# Fitting an antibody to a transcriptional repressor

A site that mixes charged, polar and oily groups poses a chemical problem: a binder must cover the oily parts while replacing the hydrogen bonds that buried polar groups once made with water. Here that site belongs to a transcriptional repressor from Bacillota, and the binder is an antibody Fv. All structures and binding effects below are computed, not measured in a laboratory.

Target sequence: MDKNLLLYKKLIKNKGYEFTIQKRILLLEMINANTHLSVKQIYERIKDKNIGLATVYRSLKIFGELGIVKKINVDNINYYEIKIFSGKPLHVHFKCDKCNSIIDVDNLEQDLSYIKLNKKIEEKNDVEIYDVDIMLKGLCSKCKGG

Starting design: VH: QVQLQESGPGLVKPSETLSLTCTVSGFTVNDEVWHWVRQAPGKGLEWLGVILGPEFLRYNTPFTSRLTISVDTSKNQFSLKLSSVTAADTAVYYCARDYDDYFDHWGQGTLVTVSS VL: EIVLTQSPDFQSVTPKEKVTITCRASQSDGTNLHWYQQKPDQSPKLLIKHTHTLESGIPSRFSGSGSGTDFTLTINSLEAEDAATYYCQQISNTRATFGQGTKLEIK

Folding the sequences together gives this model.
């Protein structure tokens, strides 16, 4: 069993929610997708498991409340993604202020630098960091041209 | 206090558009899954469609050409429009909240009669 | 599309008796079936969710059972106020489907 799934189960139960088979199916699908998904995209991936739309949406709200997923709004559509504790590198997002596009600025050296920063903060302040959200704002290469 | 309340004209002429609004109290309209359901006099319940904010919308197949469901966040309402109505569209119309694949809150219902 | 077929369509019953209403689904959907009570000129009221779970405020004489395609609503020791029409419901592929209804009347 994925050790992150065991962590998510503990987070869900400690907050008083039931860890249902539907939540397990949904979490596994999001872990395996390894990307951000809309409610519609999630539903299409699990529709053969007889899980209803309201159940999917309600579970995503719980996961967001507990810090298991993050929500990204693009063009009035909400997308959901498992946070960094799924064993993936930290992601840095960039939003263009002109065209409103959101892109992952994937660079292994940058991701390692943020992880090192987090570790230094944990050691110096005696804290445990569960998540880091980095949203850069500016103009993309297309929009800065002029 | 949670409350759903349907409103709109009780009489609509054939071939015109039936327009109803569900006013929501105690919930934020974009944060819940909403359905419209109707019931012809003496008949059973008939599902019309479902909406989740701007993210998801689905109509029952016989109604896809005539039915529009939408949300107005500024008024905390969601709405139903059914075009080209006939006497067969005479019914009590209900709005309802879908919590976990069941409807835990229903409006009181509003009768719409289609007649000349 | 799933079709829900209730039985019986109508039943005249004596107070204090046990009443059983069945709902048969055309396709299996596990335990994702719900029951509603509707009295004349009123909105439907949720009784039982997810086959077995009694909604808050509903008397314990109501119970539900079943799985797969066959589901049952039971009223133990019927009371006069239980005269109503009962509907089963489930959601499949985002569509809600209702049974045709079962009307109970008190003798």
């Amino acid at each position: 069993m994925d050790k992150n799934l065991l962590l998510y189960k503990k987070l869900i139960k400690n907050k008083g929610y039931e860890f249902t088979i539907q939540k397990r199916i949904l979490l596994l699908e999001m872990i395996n997708a390894n990307t951000h998904l809309s409610v519609k995209q999630i539903y299409e991936r699990i529709k053969d498991k007889n899980i209803g739309l309201a159940t999917v949406y309600r579970s995503l709200k719980i996961f967001g409340e507990l810090g298991i997923v993050k929500k990204i709004n693009v063009d009035n559509i909400n997308y959901y993604e498992i946070k960094i504790f799924s064993g993936k590198p930290l992601h840095v997002h960039f939003k263009c202020d002109k065209c409103n596009s959101i892109i992952d600025v994937d660079n292994l050296e940058q991701d390692l630098s943020y992880i090192k920063l987090n570790k230094k903060i944990e050691e110096k302040n005696d804290v445990e960091i569960y998540d880091v959200d980095i949203m850069l704002k500016g103009l993309c290469s297309k929009c800065k041209g002029g | 206090q949670v409350q759903l309340q349907e409103s709109g004209p009780g009489l609509v002429k054939p071939s015109e558009t039936l327009s109803l609004t569900c006013t929501v109290s105690g919930f934020t309209v974009n944060d819940e899954v909403w359905h419209w359901v109707r019931q012809a006099p003496g008949k059973g319940l008939e599902w019309l469609g479902v909406i989740l904010g701007p993210e998801f919308l689905r109509y029952n197949t016989p109604f896809t050409s005539r039915l529009t469901i939408s949300v107005d966040t500024s008024k905390n309402q969601f709405s139903l429009k059914l075009s080209s109505v006939t006497a067969a569209d005479t019914a009590v119309y209900y709005c309802a909240r879908d919590y976990d694949d069941y409807f835990d809150h229903w409006g009181q219902g509003t009768l719409v009669t289609v007649s000349s | 599309e799933i079709v829900l077929t209730q039985s019986p369509d109508f039943q005249s019953v004596t107070p204090k008796e046990k009443v059983t209403i069945t709902c048969r689904a055309s396709q299996s959907d596990g335990t994702n079936l719900h029951w509603y009570q509707q009295k004349p000129d009123q909105s439907p009221k949720l009784l039982i969710k997810h086959t077995h779970t009694l909604e808050s405020g509903i008397p314990s004489r109501f119970s539900g059972s079943g799985s797969g395609t066959d589901f049952t609503l039971t009223i133990n020791s019927l009371e006069a106020e239980d005269a109503a029409t009962y509907y089963c419901q489930q959601i499949s592929n985002t569509r809600a489907t209702f049974g045709q209804g079962t009307k109970l009347e008190i003798k």

H: and L: mark the antibody's heavy and light chains, and unprefixed residues belong to the target. Numbering is sequential along each chain. Each candidate modifies the running best and is compared with it, and only improvements carry forward.

## H: valine 33 to tryptophan

H:Val33 rests against Ala54. Does tryptophan improve binding?

Prediction: No, a large regression. No reliable binding pose emerges, suggesting that the bulky indole cannot fit against this helix.

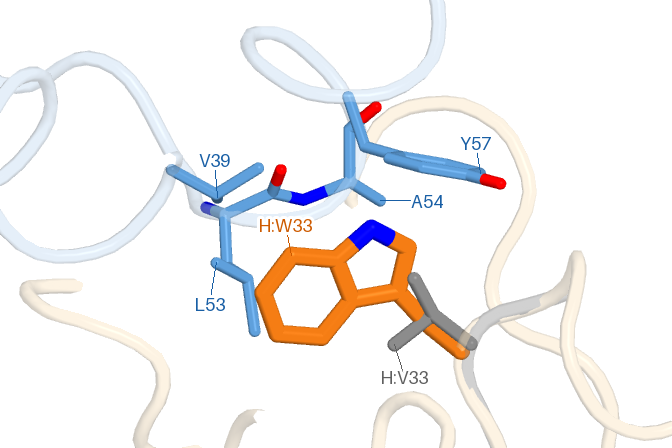
H: valine 33 to tryptophan, overlaid on the earlier pose near Leu53, Ala54 and Tyr57, with the old side chain gray, the new orange and target residues blue. Here and below, any dashes link polar atoms that lie close in one sampled model; the description keeps to bonds found in a majority of the models.

## H: aspartate 101 to histidine, L: threonine 94 to tryptophan

H:Asp101 hydrogen-bonds to Thr55, and L:Thr94 lies against Tyr43. Is this pair of substitutions favourable?

Prediction: No, strongly unfavourable. The antibody cannot be placed with confidence. Crowding is plausible, but either ring could be responsible.

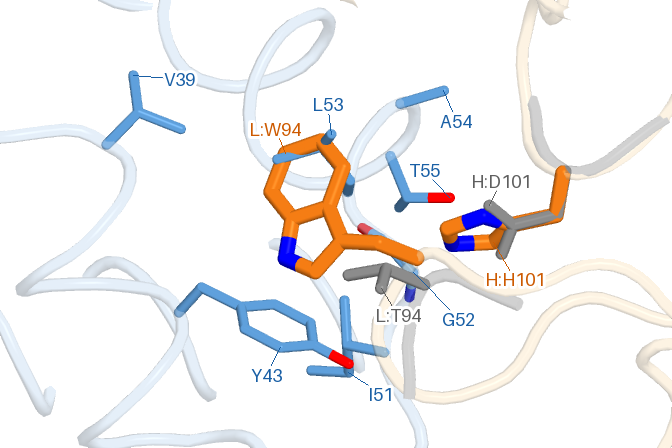
H:His101 and L:Trp94 overlaid on the earlier pose near Tyr43, Leu53 and Thr55.

## L: threonine 51 to alanine, L: threonine 94 to alanine

L:Thr51 has no lasting target contact, while L:Thr94 touches Tyr43. What does trimming both do to binding?

Prediction: It enhances binding, and both alanines enter the running best. L:Ala94 still touches Tyr43 and adds a backbone hydrogen bond to it; L:Ala51 stays off the interface. H:Val33 gains contact with Leu53, and H:Arg58 forms a salt bridge with Glu44. Meanwhile H:Asp31 loses its bond to Lys61, L:Asn93 its bond to Tyr43, and H:Asp98 its contact with Ala54. The smaller L:Ala94 may let the antibody settle differently, though neither substitution is tested alone.

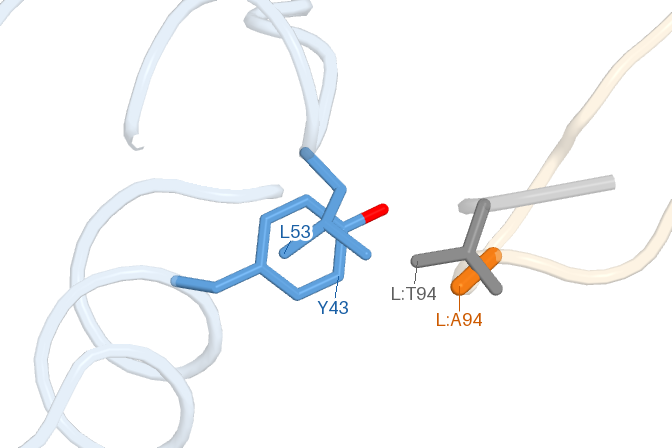
L: threonine 94 to alanine beside Tyr43 and Leu53.

## L: alanine 94 to phenylalanine

L:Ala94 meets Tyr43 through packing and a backbone bond. Is phenylalanine an improvement?

Prediction: No, a severe regression, with no dependable pose. A backbone this close to the target probably leaves little room for a ring.

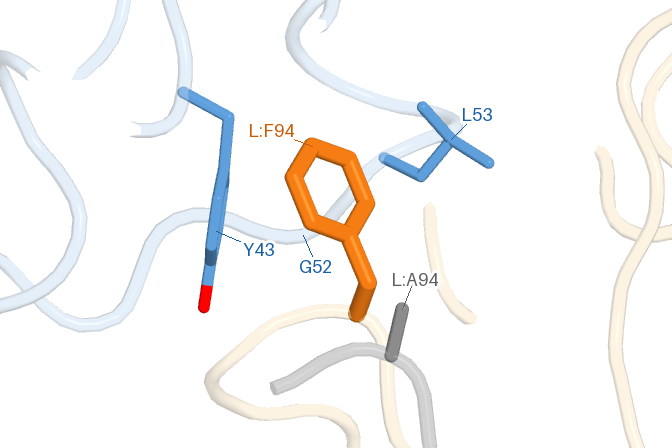
L: alanine 94 to phenylalanine near Tyr43, Gly52 and Leu53.

## H: leucine 52 to isoleucine

H:Leu52 sits against Tyr57. Is its isomer a favourable replacement?

Prediction: No, highly unfavourable. The pose becomes uncertain. Isoleucine is similarly oily but branches nearer the backbone, so shape seems to matter.

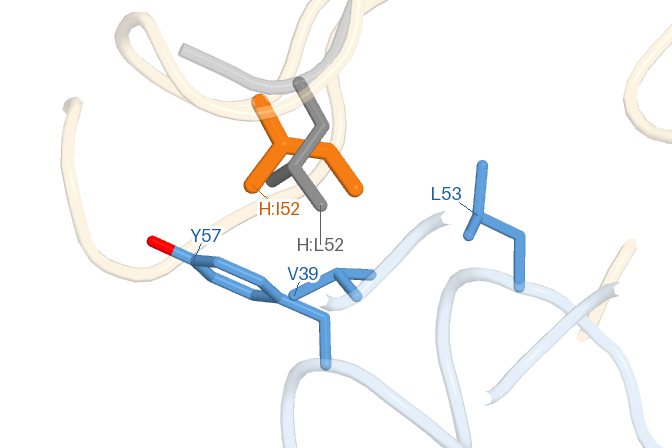
H: leucine 52 to isoleucine near Val39, Leu53 and Tyr57.

## H: leucine 52 to arginine

H:Leu52 offers Tyr57 a nonpolar surface. What does arginine do to binding?

Prediction: It greatly impairs binding. Arginine still reaches Tyr57, but H:Glu55 stops packing against Asn78. A long, charged side chain probably fits leucine's space poorly.

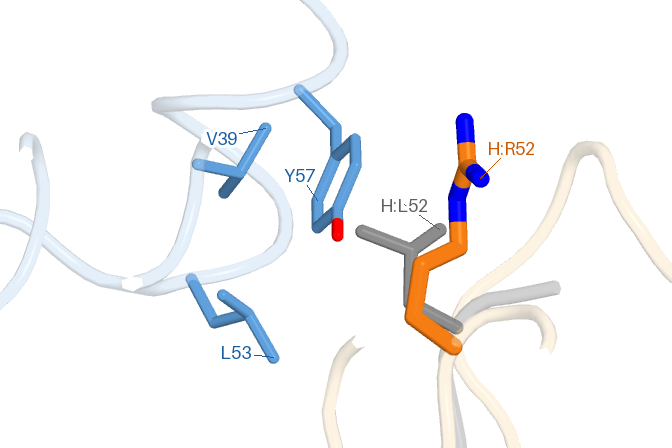
H: leucine 52 to arginine near Val39, Leu53 and Tyr57.

## H: glutamate 32 to glutamine, H: glutamate 55 to isoleucine

H:Glu32 forms a salt bridge with the target's Arg58, and H:Glu55 hydrogen-bonds to Asn78 and Tyr80. Does replacing both improve binding?

Prediction: No, a large regression. H:Gln32 has no steady partner, and H:Ile55 lies against Val39 and Tyr57. That packing apparently cannot repay the lost polar contacts, though each substitution's share is unknown.

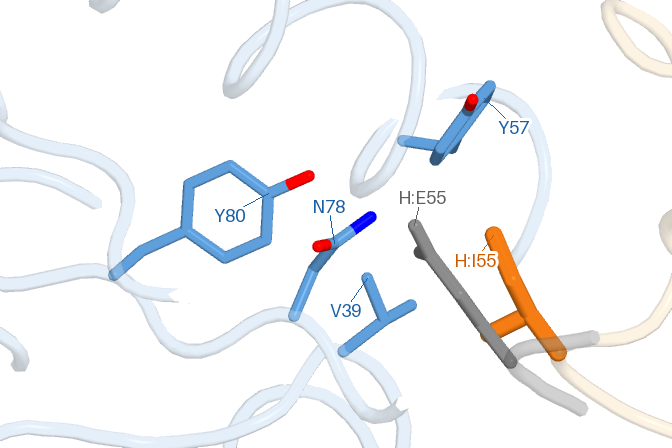
H: glutamate 55 to isoleucine among Val39, Tyr57, Asn78 and Tyr80.

## H: glutamate 32 to tyrosine

H:Glu32 pairs with the target's Arg58. Is tyrosine favourable here?

Prediction: No, unfavourable. Tyrosine only grazes Tyr57. Losing an acid near a basic patch may explain the cost, although H:Asp100 picks up a salt bridge to Arg58.

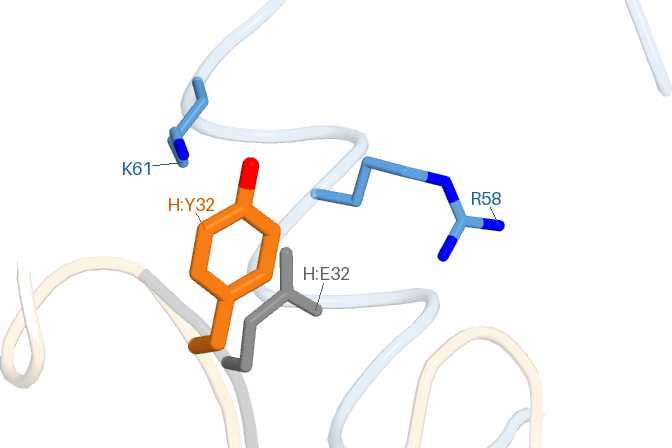
H: glutamate 32 to tyrosine near the target's Arg58 and Lys61.

## H: aspartate 101 to arginine

In the running best, H:Asp101 merely brushes Gly52 and Leu53. What does reversing its charge do?

Prediction: It enhances binding, and this candidate becomes the running best. H:Arg101 hydrogen-bonds to Asn50 and lies along Asn50 and Gly52. The gain could come from those contacts or from removing a poorly paired negative charge.

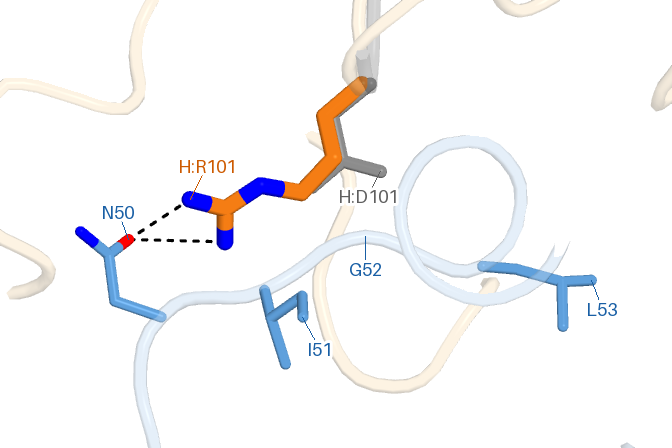
H: aspartate 101 to arginine beside Asn50, Ile51, Gly52 and Leu53.

## H: aspartate 100 to histidine

H:Asp100 hydrogen-bonds to Thr55. Does histidine improve binding?

Prediction: No, a large regression. The Thr55 bond survives, H:Glu32 gains a salt bridge to the target's Arg58, and L:Asp29 replaces H:Arg101 in bonding to Asn50. However, L:Asn93 loses its packing with Lys47, and H:Arg97 sits close to the like-charged Arg58. Aspartate may help offset those positive charges.

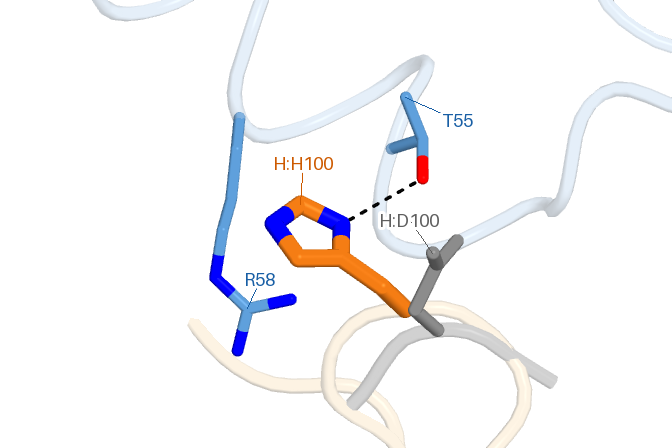
H: aspartate 100 to histidine near the target's Thr55 and Arg58.

## H: arginine 101 to tyrosine

H:Arg101 bonds to Asn50 and covers Gly52. Is tyrosine a favourable change?

Prediction: No, very unfavourable. No convincing pose is found, perhaps because a rigid ring cannot adapt to this target loop.

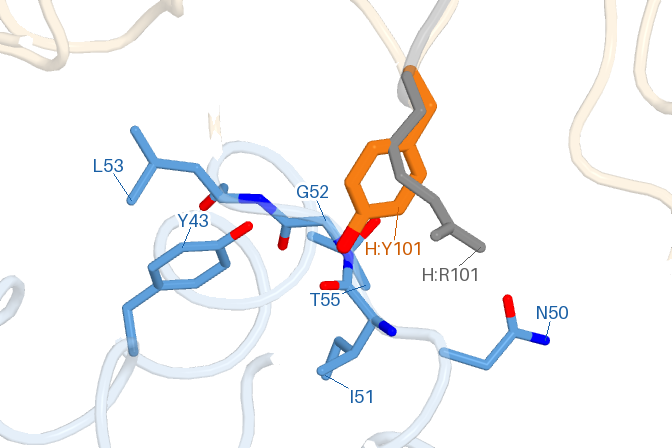
H: arginine 101 to tyrosine, overlaid on the earlier pose near Asn50, Gly52 and Thr55.

## H: arginine 58 to phenylalanine

H:Arg58 makes a salt bridge with Glu44. How does phenylalanine affect binding?

Prediction: It leaves binding about unchanged, so arginine stays. Phenylalanine finds no lasting contact, while H:Glu55 gains packing against Tyr57. The salt bridge seems to contribute little overall.

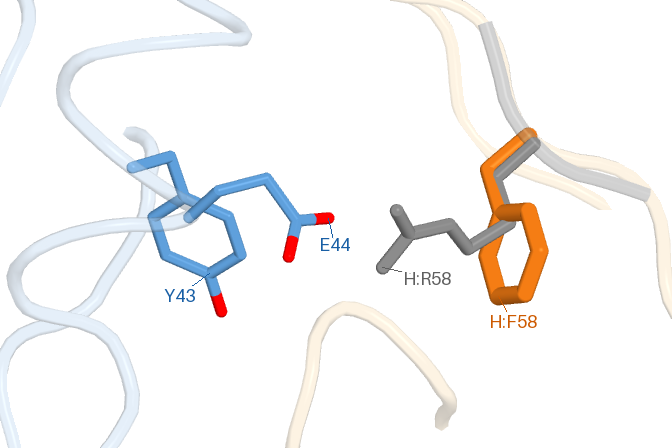
H: arginine 58 to phenylalanine near Tyr43 and Glu44.

## H: leucine 52 to threonine

H:Leu52 now touches both Leu53 and Tyr57. Is threonine an improvement?

Prediction: No, a steep regression, without a trustworthy pose. Shorter and more polar, threonine probably cannot fill the space. Like isoleucine and arginine, it points to a need for leucine's shape.

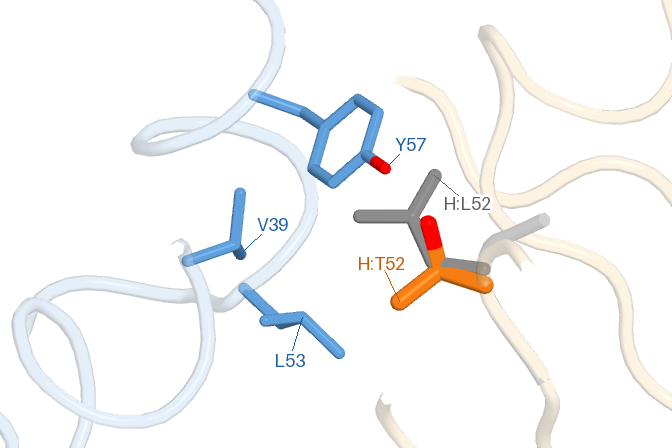
H: leucine 52 to threonine near Val39, Leu53 and Tyr57.

## H: phenylalanine 56 to isoleucine

H:Phe56 nestles against Lys40, Tyr43 and Leu53. Is isoleucine favourable?

Prediction: No, strongly unfavourable. It keeps Lys40 and Leu53 but loses Tyr43, suggesting that spanning this patch takes a broad ring.

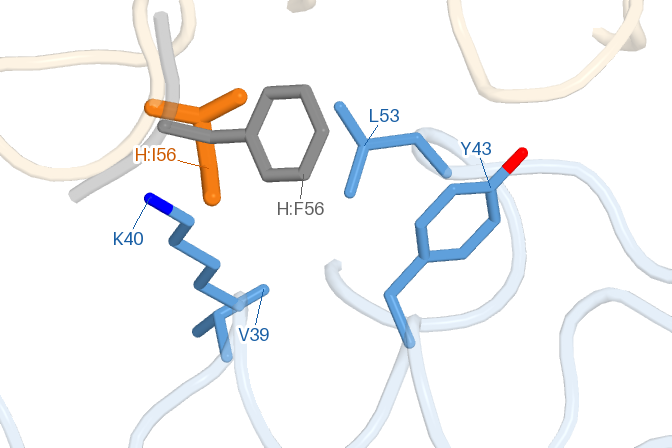
H: phenylalanine 56 to isoleucine among Val39, Lys40, Tyr43 and Leu53.

## H: glutamate 32 to glutamine, L: alanine 94 to threonine

H:Glu32 now lacks a steady partner, while L:Ala94 touches Tyr43 and bonds to it through the backbone. What do these substitutions do together?

Prediction: They impair binding. H:Gln32 also lacks a partner. L:Thr94 keeps both Tyr43 contacts and adds Leu53, but L:Asn93 loses its packing with Lys47. Threonine may nudge its loop, or the lost charge may matter at a distance; the contacts do not settle which.

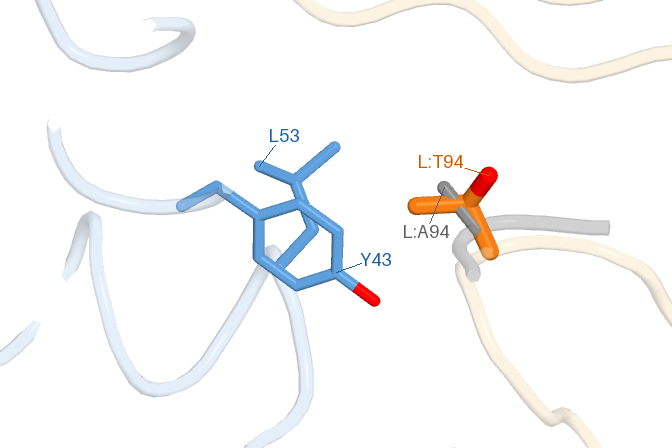
L: alanine 94 to threonine beside Tyr43 and Leu53.

## H: arginine 101 to asparagine

H:Arg101 contacts Asn50 and Gly52. Does asparagine improve binding?

Prediction: No, binding is about the same, and arginine stays. Asparagine only skims Ile51, Gly52 and Leu53. Arginine's earlier gain may therefore owe more to removing aspartate than to bonding with Asn50.

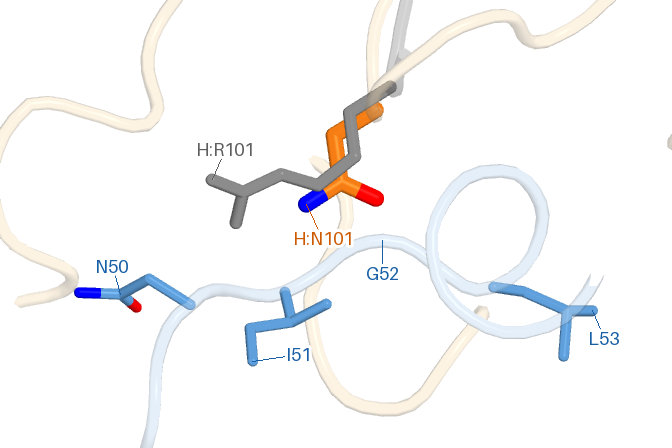
H: arginine 101 to asparagine beside Asn50, Ile51, Gly52 and Leu53.

## H: proline 54 to asparagine

H:Pro54 makes glancing contact with Asn76. Is asparagine a favourable substitution?

Prediction: Yes, favourable, and it joins the running best. H:Asn54 hydrogen-bonds to Asn78 and the backbone of Asn76, while H:Glu55 gains packing against Tyr57. The amide probably helps by offering bonds that proline cannot.

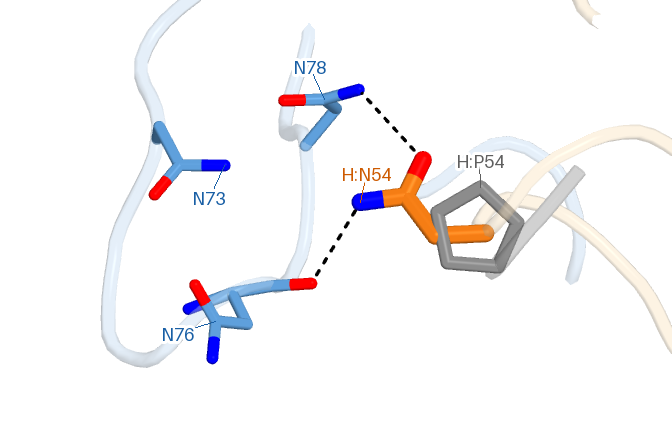
H: proline 54 to asparagine near Asn73, Asn76 and Asn78.

## The overall best design

The best candidate carries four substitutions, giving L:Ala51, L:Ala94, H:Arg101 and H:Asn54. It is predicted to bind far better than the start, with a confidently modelled interface.

Final design: VH: QVQLQESGPGLVKPSETLSLTCTVSGFTVNDEVWHWVRQAPGKGLEWLGVILGNEFLRYNTPFTSRLTISVDTSKNQFSLKLSSVTAADTAVYYCARDYDRYFDHWGQGTLVTVSS VL: EIVLTQSPDFQSVTPKEKVTITCRASQSDGTNLHWYQQKPDQSPKLLIKHAHTLESGIPSRFSGSGSGTDFTLTINSLEAEDAATYYCQQISNARATFGQGTKLEIK

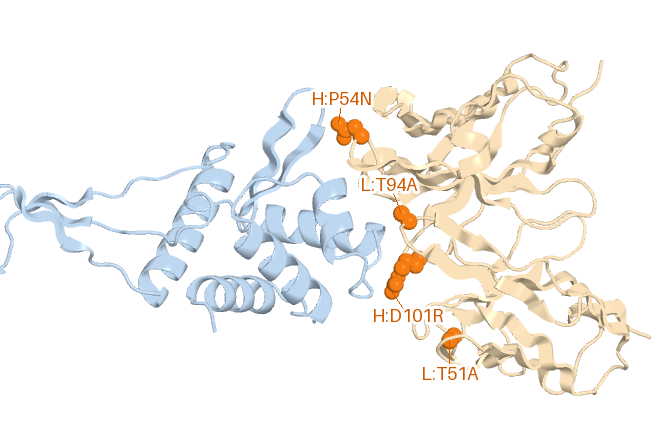
The whole complex, with the target pale blue, the binder pale orange and side chains that differ from the start as orange spheres.

## What this target wants

The predictions favour a closely fitted nonpolar core against the target's helices: compact H:Val33 on Leu53 and Ala54, H:Leu52 on Leu53 and Tyr57, and aromatic H:Phe56 across Lys40, Tyr43 and Leu53. Beside them, they favour small L:Ala94, whose backbone bonds to Tyr43.

Around that core, they favour polar partners: H:Asn54 for Asn76 and Asn78, H:Asp100 for Thr55, and probably H:Glu55 for Asn78 and Tyr80, though it is never changed alone. The acid H:Glu32 also seems worth keeping. Arginine and asparagine serve about equally at H:101, and the H:Arg58 salt bridge appears dispensable.

The predictions argue against bulky rings at H:33 and L:94, aspartate or tyrosine at H:101, histidine at H:100, and even conservative-looking swaps of H:Leu52 or H:Phe56.